# A nanobody against a stress-response A/B barrel protein

Our target is a stress-response A/B barrel domain-containing protein from Rubrobacteraceae. The site is largely helical, with hydrophobic side chains lying among polar and acidic ones.

Target sequence: MKVGFQRREIHMVDHLVFFAVREDASPEEVRDLLDSIRNLKDEVPGTVDLSVGEDFSGRSGDYTHALFARFEDAAGLQTYMEHPAHLTVVGKLEATTSGRIVADYEF

Starting nanobody: QLQLVESGGGLVQAGGSMRLSCAASGSILGKIFGWHRQAPGKQRELVAAIADEITWYDDSVKGRFTISRDNTKNTVYLQMNSLKVEDTAVYYCARYAVEDFRLYTYWGQGTQVTVSS

The predicted pose of the binder on its target:
């Protein structure tokens, strides 16, 4: 029995980041970081959705904030990570946070 | 081993111009580069970036600074016009790579730019 050709499925990708803002980061530095993250949605082509916020539930351990981003596929995540606007955000994260965890999944 | 060597910094009067160069030890074709700056007591900040034909500029330098590249010389440039005292900083060339969904940044040694009034 011969198996016919199957179309390759393209899966969307979600990018989740929990980060711990340091207690000594100024409110202005934190606001600037969050604004820069939010701007990525409009600055990076192929970003389907993006949001970031402070945890309000108290269940995130030592992490204070979470970032969600959605892409059409893994190539979209690659483009996002390489984009100059994202490079700015990485620098601000390094200056204002003490730790991060990341999960990337297809769906 | 990738090496990035900045040159062209120095002292310049406000309103003046200066061109920074970043010589890479290997091919720059298809790679992503940026210029960062760090003033005393401030965070290092991305000033301009180039990926193939796509450029990006921080709002504070837009219209005054131009990033460009010469693939035959493996060199990235930052042309800085209409310089202001607040442009005083150490300027770093950077190359970025994403491998296994991790961002790696390779830094040059930096070159000082001082803008006097």

Every structure and binding outcome here comes from computation rather than experiment. Numbering is sequential along each chain, not by an antibody scheme, and residues are the nanobody's unless I assign them to the target. Each variant is built on, and compared with, the current lead, initially the starting nanobody.

## CDR3 and target Leu87

For the binder carrying Tyr96Phe + Ala97Val, predicted association is favored over the start. Both rings at 96 rest against target Leu87, while 97 makes no steady contact. Trp56 also gains target Ala85. Shedding a hydroxyl beside a leucine may help, though the two replacements aren't separated. We carry both forward.

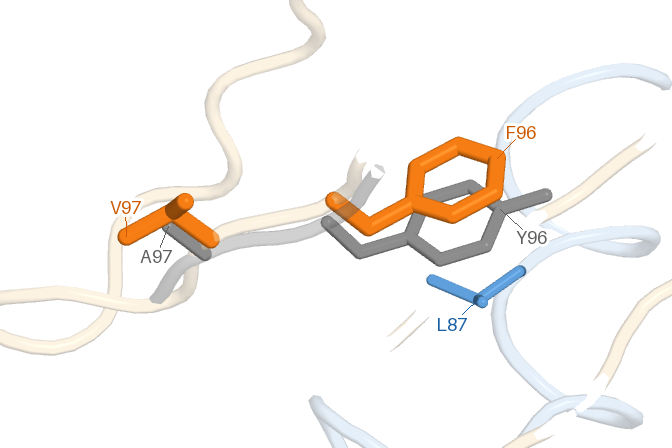
Tyr96Phe + Ala97Val near target Leu87, with old side chains gray, new ones orange and target residues blue. These views use one predicted model apiece and draw its polar contacts as dashes; the text follows the consensus of the predictions, so the two can differ.

The Arg102Ile + Leu103Pro variant loses a great deal of predicted affinity and cannot be placed reliably. Arg102 only grazes target Met81, but Leu103 lies against target Leu87 and Val90. Proline may give up that hydrophobic packing and distort the loop.

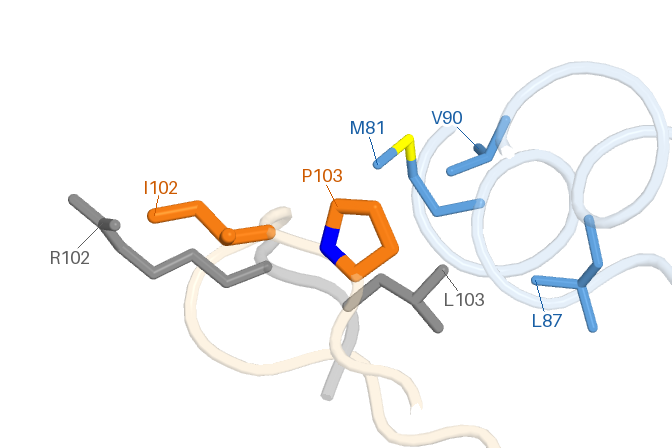
Arg102Ile + Leu103Pro beside target Met81, Leu87 and Val90.

## CDR2 and CDR3 along the helices

After Trp56Tyr + Phe96Glu, predicted binding is reduced. In CDR2, Tyr56 still covers target Pro84, Ala85 and Thr88, and Glu96 still meets target Leu87. With the partners unchanged, I suspect the cost of pressing a charge against leucine.

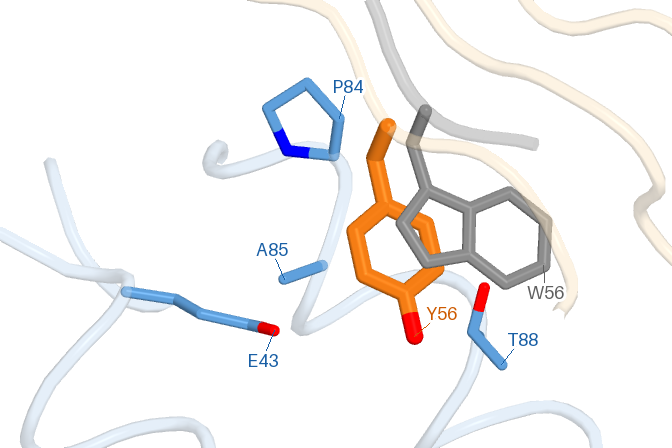
Trp56Tyr with target Glu43, Pro84, Ala85 and Thr88.

Let's talk about Phe101Ile + Arg102Tyr. It badly hurts predicted binding, leaving no trustworthy complex. In the current lead, Phe101 sits against target Leu77 and Met81, while Arg102 is peripheral. A shorter, branched isoleucine may not fill the ring's place.

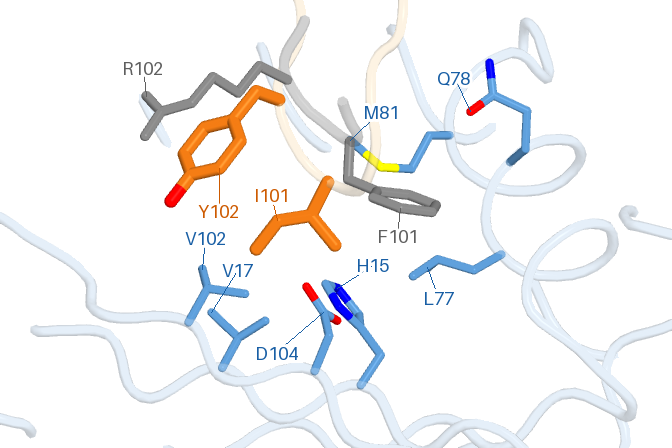
Phe101Ile + Arg102Tyr, laid onto the current lead's pose, near target Leu77, Gln78 and Met81.

Should Trp56Ser + Val98Thr be made, recognition is predicted to improve. Ser56 keeps target Pro84, gives up Ala85, and trades packing for a hydrogen bond at Thr88. Thr98 keeps valine's contacts with target Met81 and Glu82, adding hydrogen bonds to Gln78 and Glu82. Elsewhere, Ala49 reaches target Leu87, and Asp59 nears the like-charged target Asp32. The new hydrogen bonds plausibly outweigh that repulsion. This becomes the current lead.

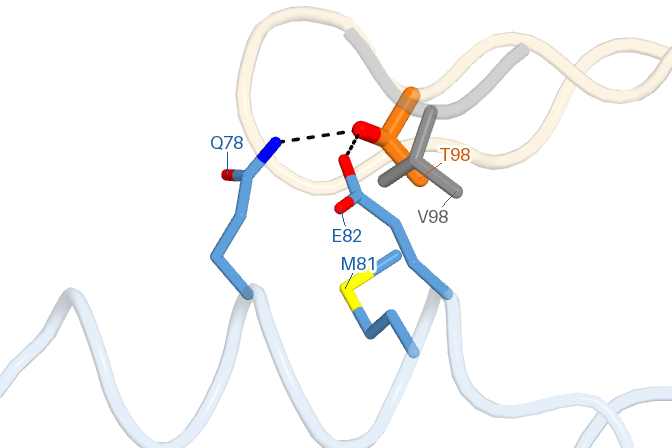
Val98Thr with target Gln78, Met81 and Glu82.

The binder with Ala51Lys + Ser56Arg + Asp58Glu is expected to bind far less avidly, and no dependable arrangement emerges. Ala51 and Ser56 sit against target Pro84, where long cationic side chains may not fit. Asp58 merely brushes target Lys92.

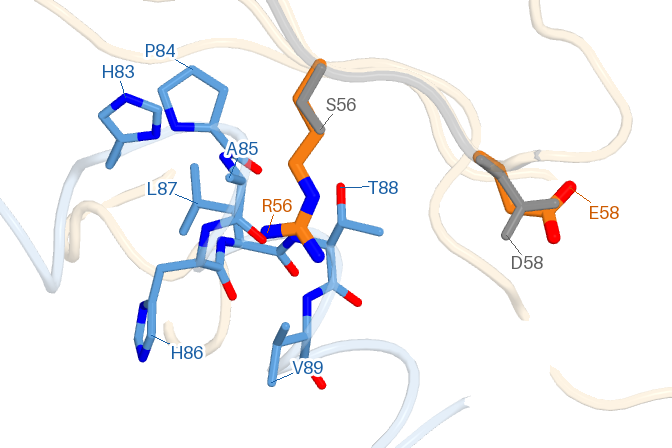
Ser56Arg + Asp58Glu, laid onto the current lead's pose, along target His83 through Val89.

With Glu53Asp + Phe96Tyr + Arg102Tyr, modelled association is disfavored. Position 53 still has no steady partner, 96 stays on target Leu87, and 102 still grazes target Met81. The contacts don't explain the drop, though the restored hydroxyl at 96 is a candidate.

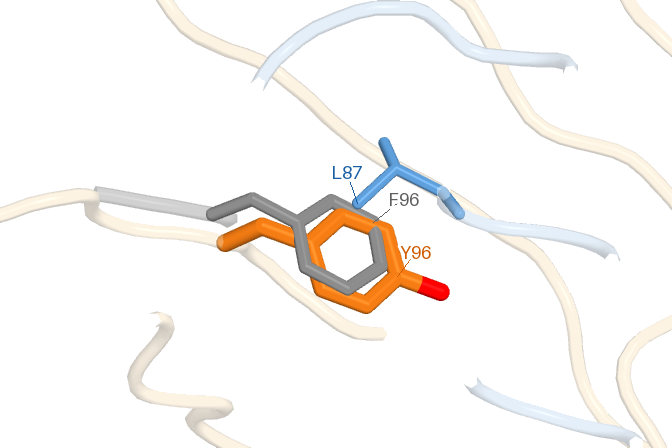
Phe96Tyr beside target Leu87.

The Ile50Trp + Thr55Asp variant loses much of its predicted affinity, and its placement becomes uncertain. Both original residues only skim target Pro84, so contacts tell us little. Added bulk or charge might reshape CDR2.

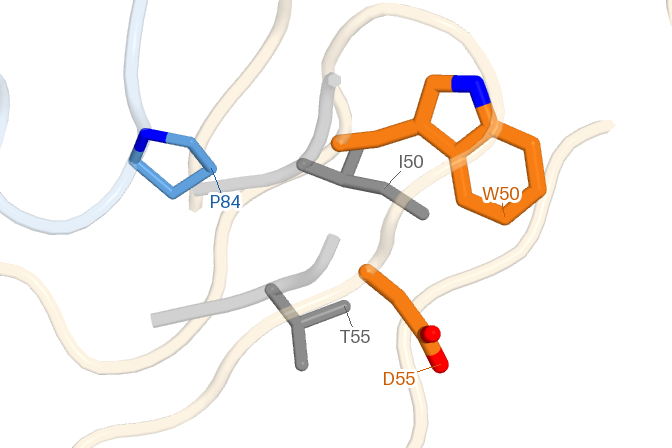
Ile50Trp + Thr55Asp near target Pro84.

After Phe96Arg + Thr98Ser, computed binding is sharply reduced, with no reliable complex. Arginine brings a charge to the position facing target Leu87. Serine keeps a hydroxyl but lacks threonine's methyl, perhaps loosening the fit against target Met81 and Glu82. Either could contribute.

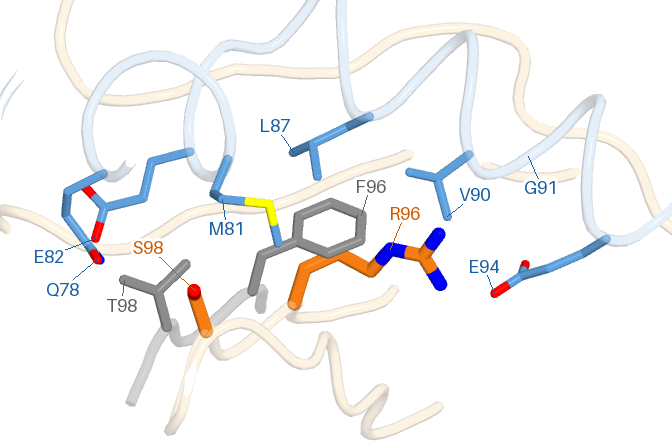
Phe96Arg + Thr98Ser with target Gln78, Met81, Glu82 and Leu87.

Now consider Ile32Pro + Ser56Tyr. It greatly harms predicted binding, and the nanobody finds no convincing position. Proline may disturb CDR1, where Ile32 leans on target Glu82, while tyrosine may be too long to reproduce serine's hydrogen bond to target Thr88.

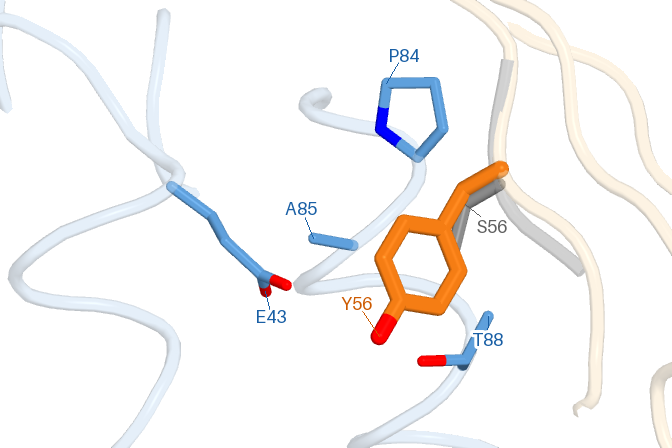
Ser56Tyr with target Glu43, Pro84, Ala85 and Thr88.

Should we make Ser56Tyr + Phe96Val, predicted recognition deteriorates severely, again without a credible pose. Tyrosine may once more cost the bond to target Thr88, and valine offers target Leu87 less surface than phenylalanine does. We can't apportion the loss.

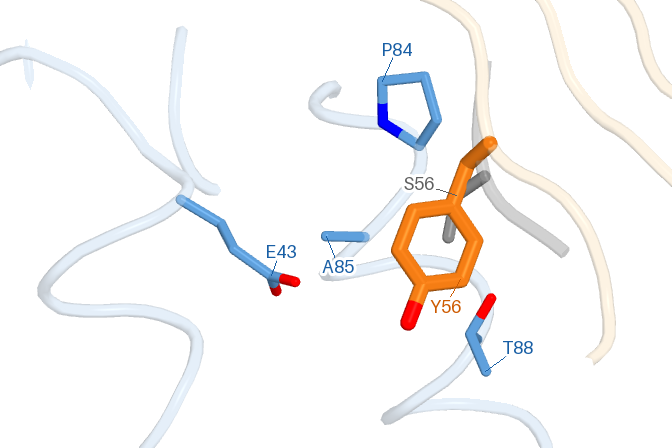
This variant's Ser56Tyr near target Glu43, Pro84, Ala85 and Thr88.

## The patches around target Met81 and Pro84

The binder with Ala51Val + Phe101Trp is expected to bind about as avidly as the current lead. Position 51 stays on target Pro84. Trp101 keeps target Ala74, Leu77 and Met81 and adds Gln78, so a larger ring appears to fit. Neither replacement is kept.

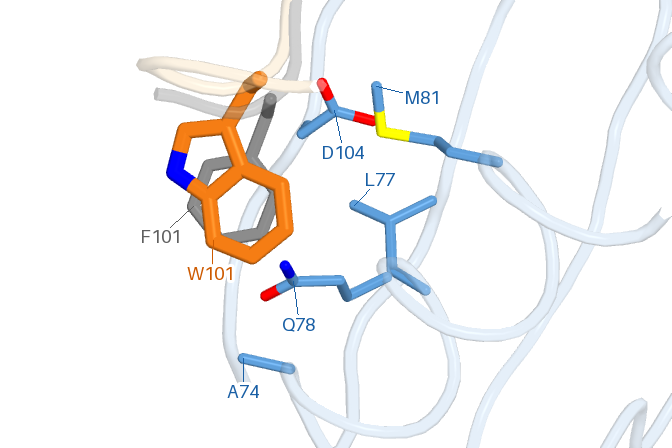
Phe101Trp with target Ala74, Leu77, Gln78 and Met81.

For Phe101Tyr + Arg102Lys, predicted association is on par with the current lead, which stays. Tyr101 holds target Leu77 and Met81 but loses Ala74, and lysine grazes target Met81 just as arginine does. This patch seems to accept different aromatic rings.

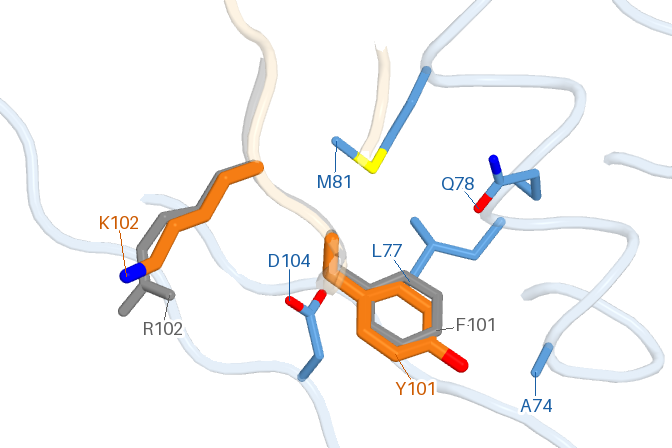
Phe101Tyr + Arg102Lys with target Ala74, Leu77, Gln78 and Met81.

The Ile54Glu + Phe96Tyr variant loses predicted affinity. Position 54 still meets target Pro84, and 96 still meets target Leu87. Both replacements put more polar groups beside nonpolar partners, which may make shedding water costlier.

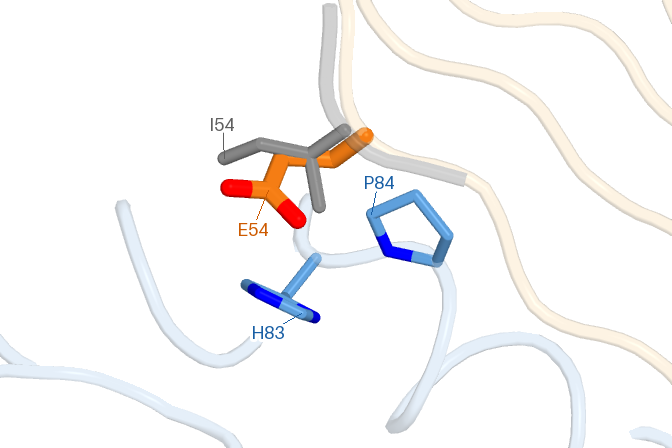
Ile54Glu beside target His83 and Pro84.

After Asp58Ala + Phe101Leu, modelled binding falls steeply, and the pose is unresolved. Asp58 hardly reaches target Lys92, whereas Phe101 spans target Ala74, Leu77 and Met81. Losing the ring is my likelier explanation, echoing isoleucine at this position.

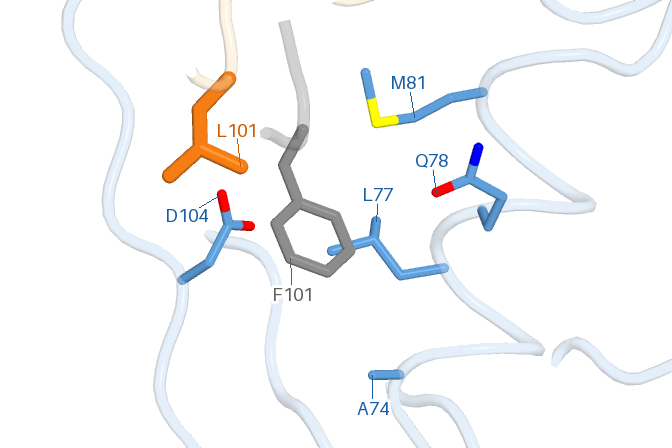
Phe101Leu, laid onto the current lead's pose, near target Ala74, Leu77, Gln78 and Met81.

Let's talk about Ile54Thr + Ser56Asp + Thr98Val. It helps predicted binding. Thr54 keeps target Pro84 and adds His83. Asp56 retains target Pro84 and the hydrogen bond to Thr88, and adds Ala85, although it approaches the like-charged target Glu43. Val98 gives up threonine's hydroxyl but fits against target Gln78, Met81 and Glu82, with a backbone hydrogen bond to Gln78. Broader packing may account for the gain, and all three replacements enter the current lead.

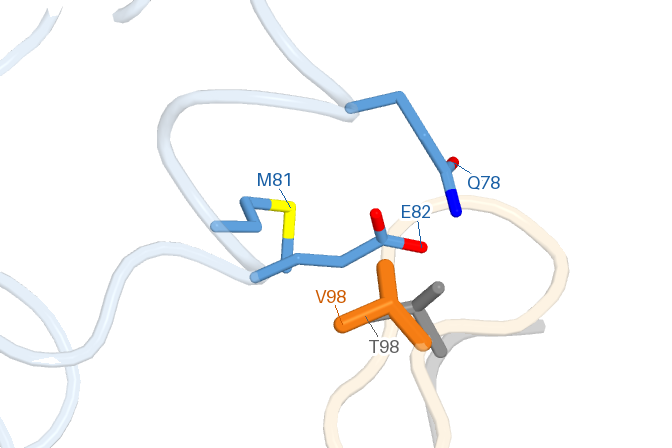
Thr98Val with target Gln78, Met81 and Glu82.

Should Thr54Val + Asp56Pro be made, recognition is predicted to deteriorate greatly. Val54 keeps target Pro84 but loses His83. Pro56 touches target Pro84, Ala85 and Thr88 without the hydrogen bond, and Ala49 loses target Leu87. The missing polar groups, or proline's rigid backbone, may be responsible.

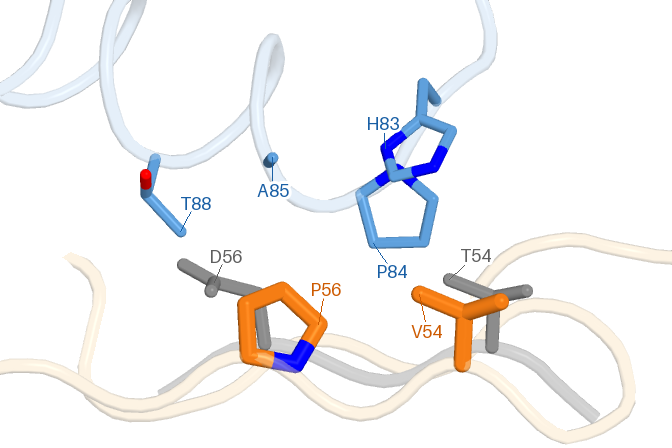
Thr54Val + Asp56Pro with target His83, Pro84, Ala85 and Thr88.

## The whole interface

The best design overall carries Ile54Thr + Trp56Asp + Tyr96Phe + Ala97Val relative to the start. It is predicted to bind far better, in a confidently modelled complex.

Final sequence: QLQLVESGGGLVQAGGSMRLSCAASGSILGKIFGWHRQAPGKQRELVAAIADETTDYDDSVKGRFTISRDNTKNTVYLQMNSLKVEDTAVYYCARFVVEDFRLYTYWGQGTQVTVSS

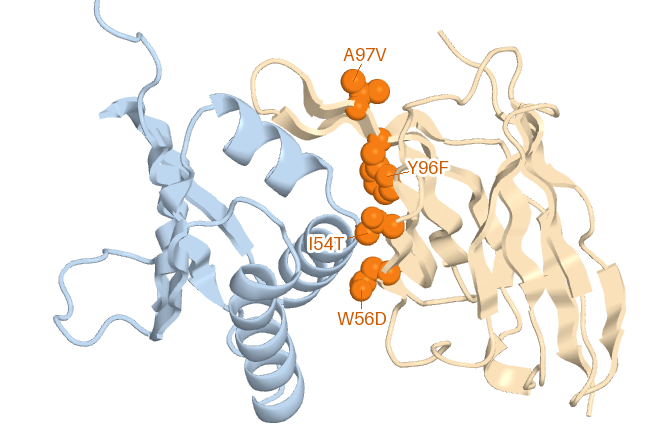
The final complex, target pale blue and binder pale orange, with side chains that differ from the start as orange spheres.

So what does this target want? Replacements always come in groups here, so preferences at single positions are inferences.

In CDR3, the predictions favor hydrophobic packing: phenylalanine at 96 against target Leu87, an aromatic ring at 101 against target Leu77 and Met81, and leucine at 103 against target Leu87 and Val90. Valine or threonine serves at 98, beside target Gln78, Met81 and Glu82.

In CDR2, they favor compact side chains around target Pro84, with threonine at 54 reaching target His83, and aspartate or serine at 56 hydrogen bonding to target Thr88.

They disfavor variants with a charge, a hydroxyl or a small side chain at 96, an aliphatic residue at 101, tyrosine or arginine at 56, or proline at 32, 56 or 103.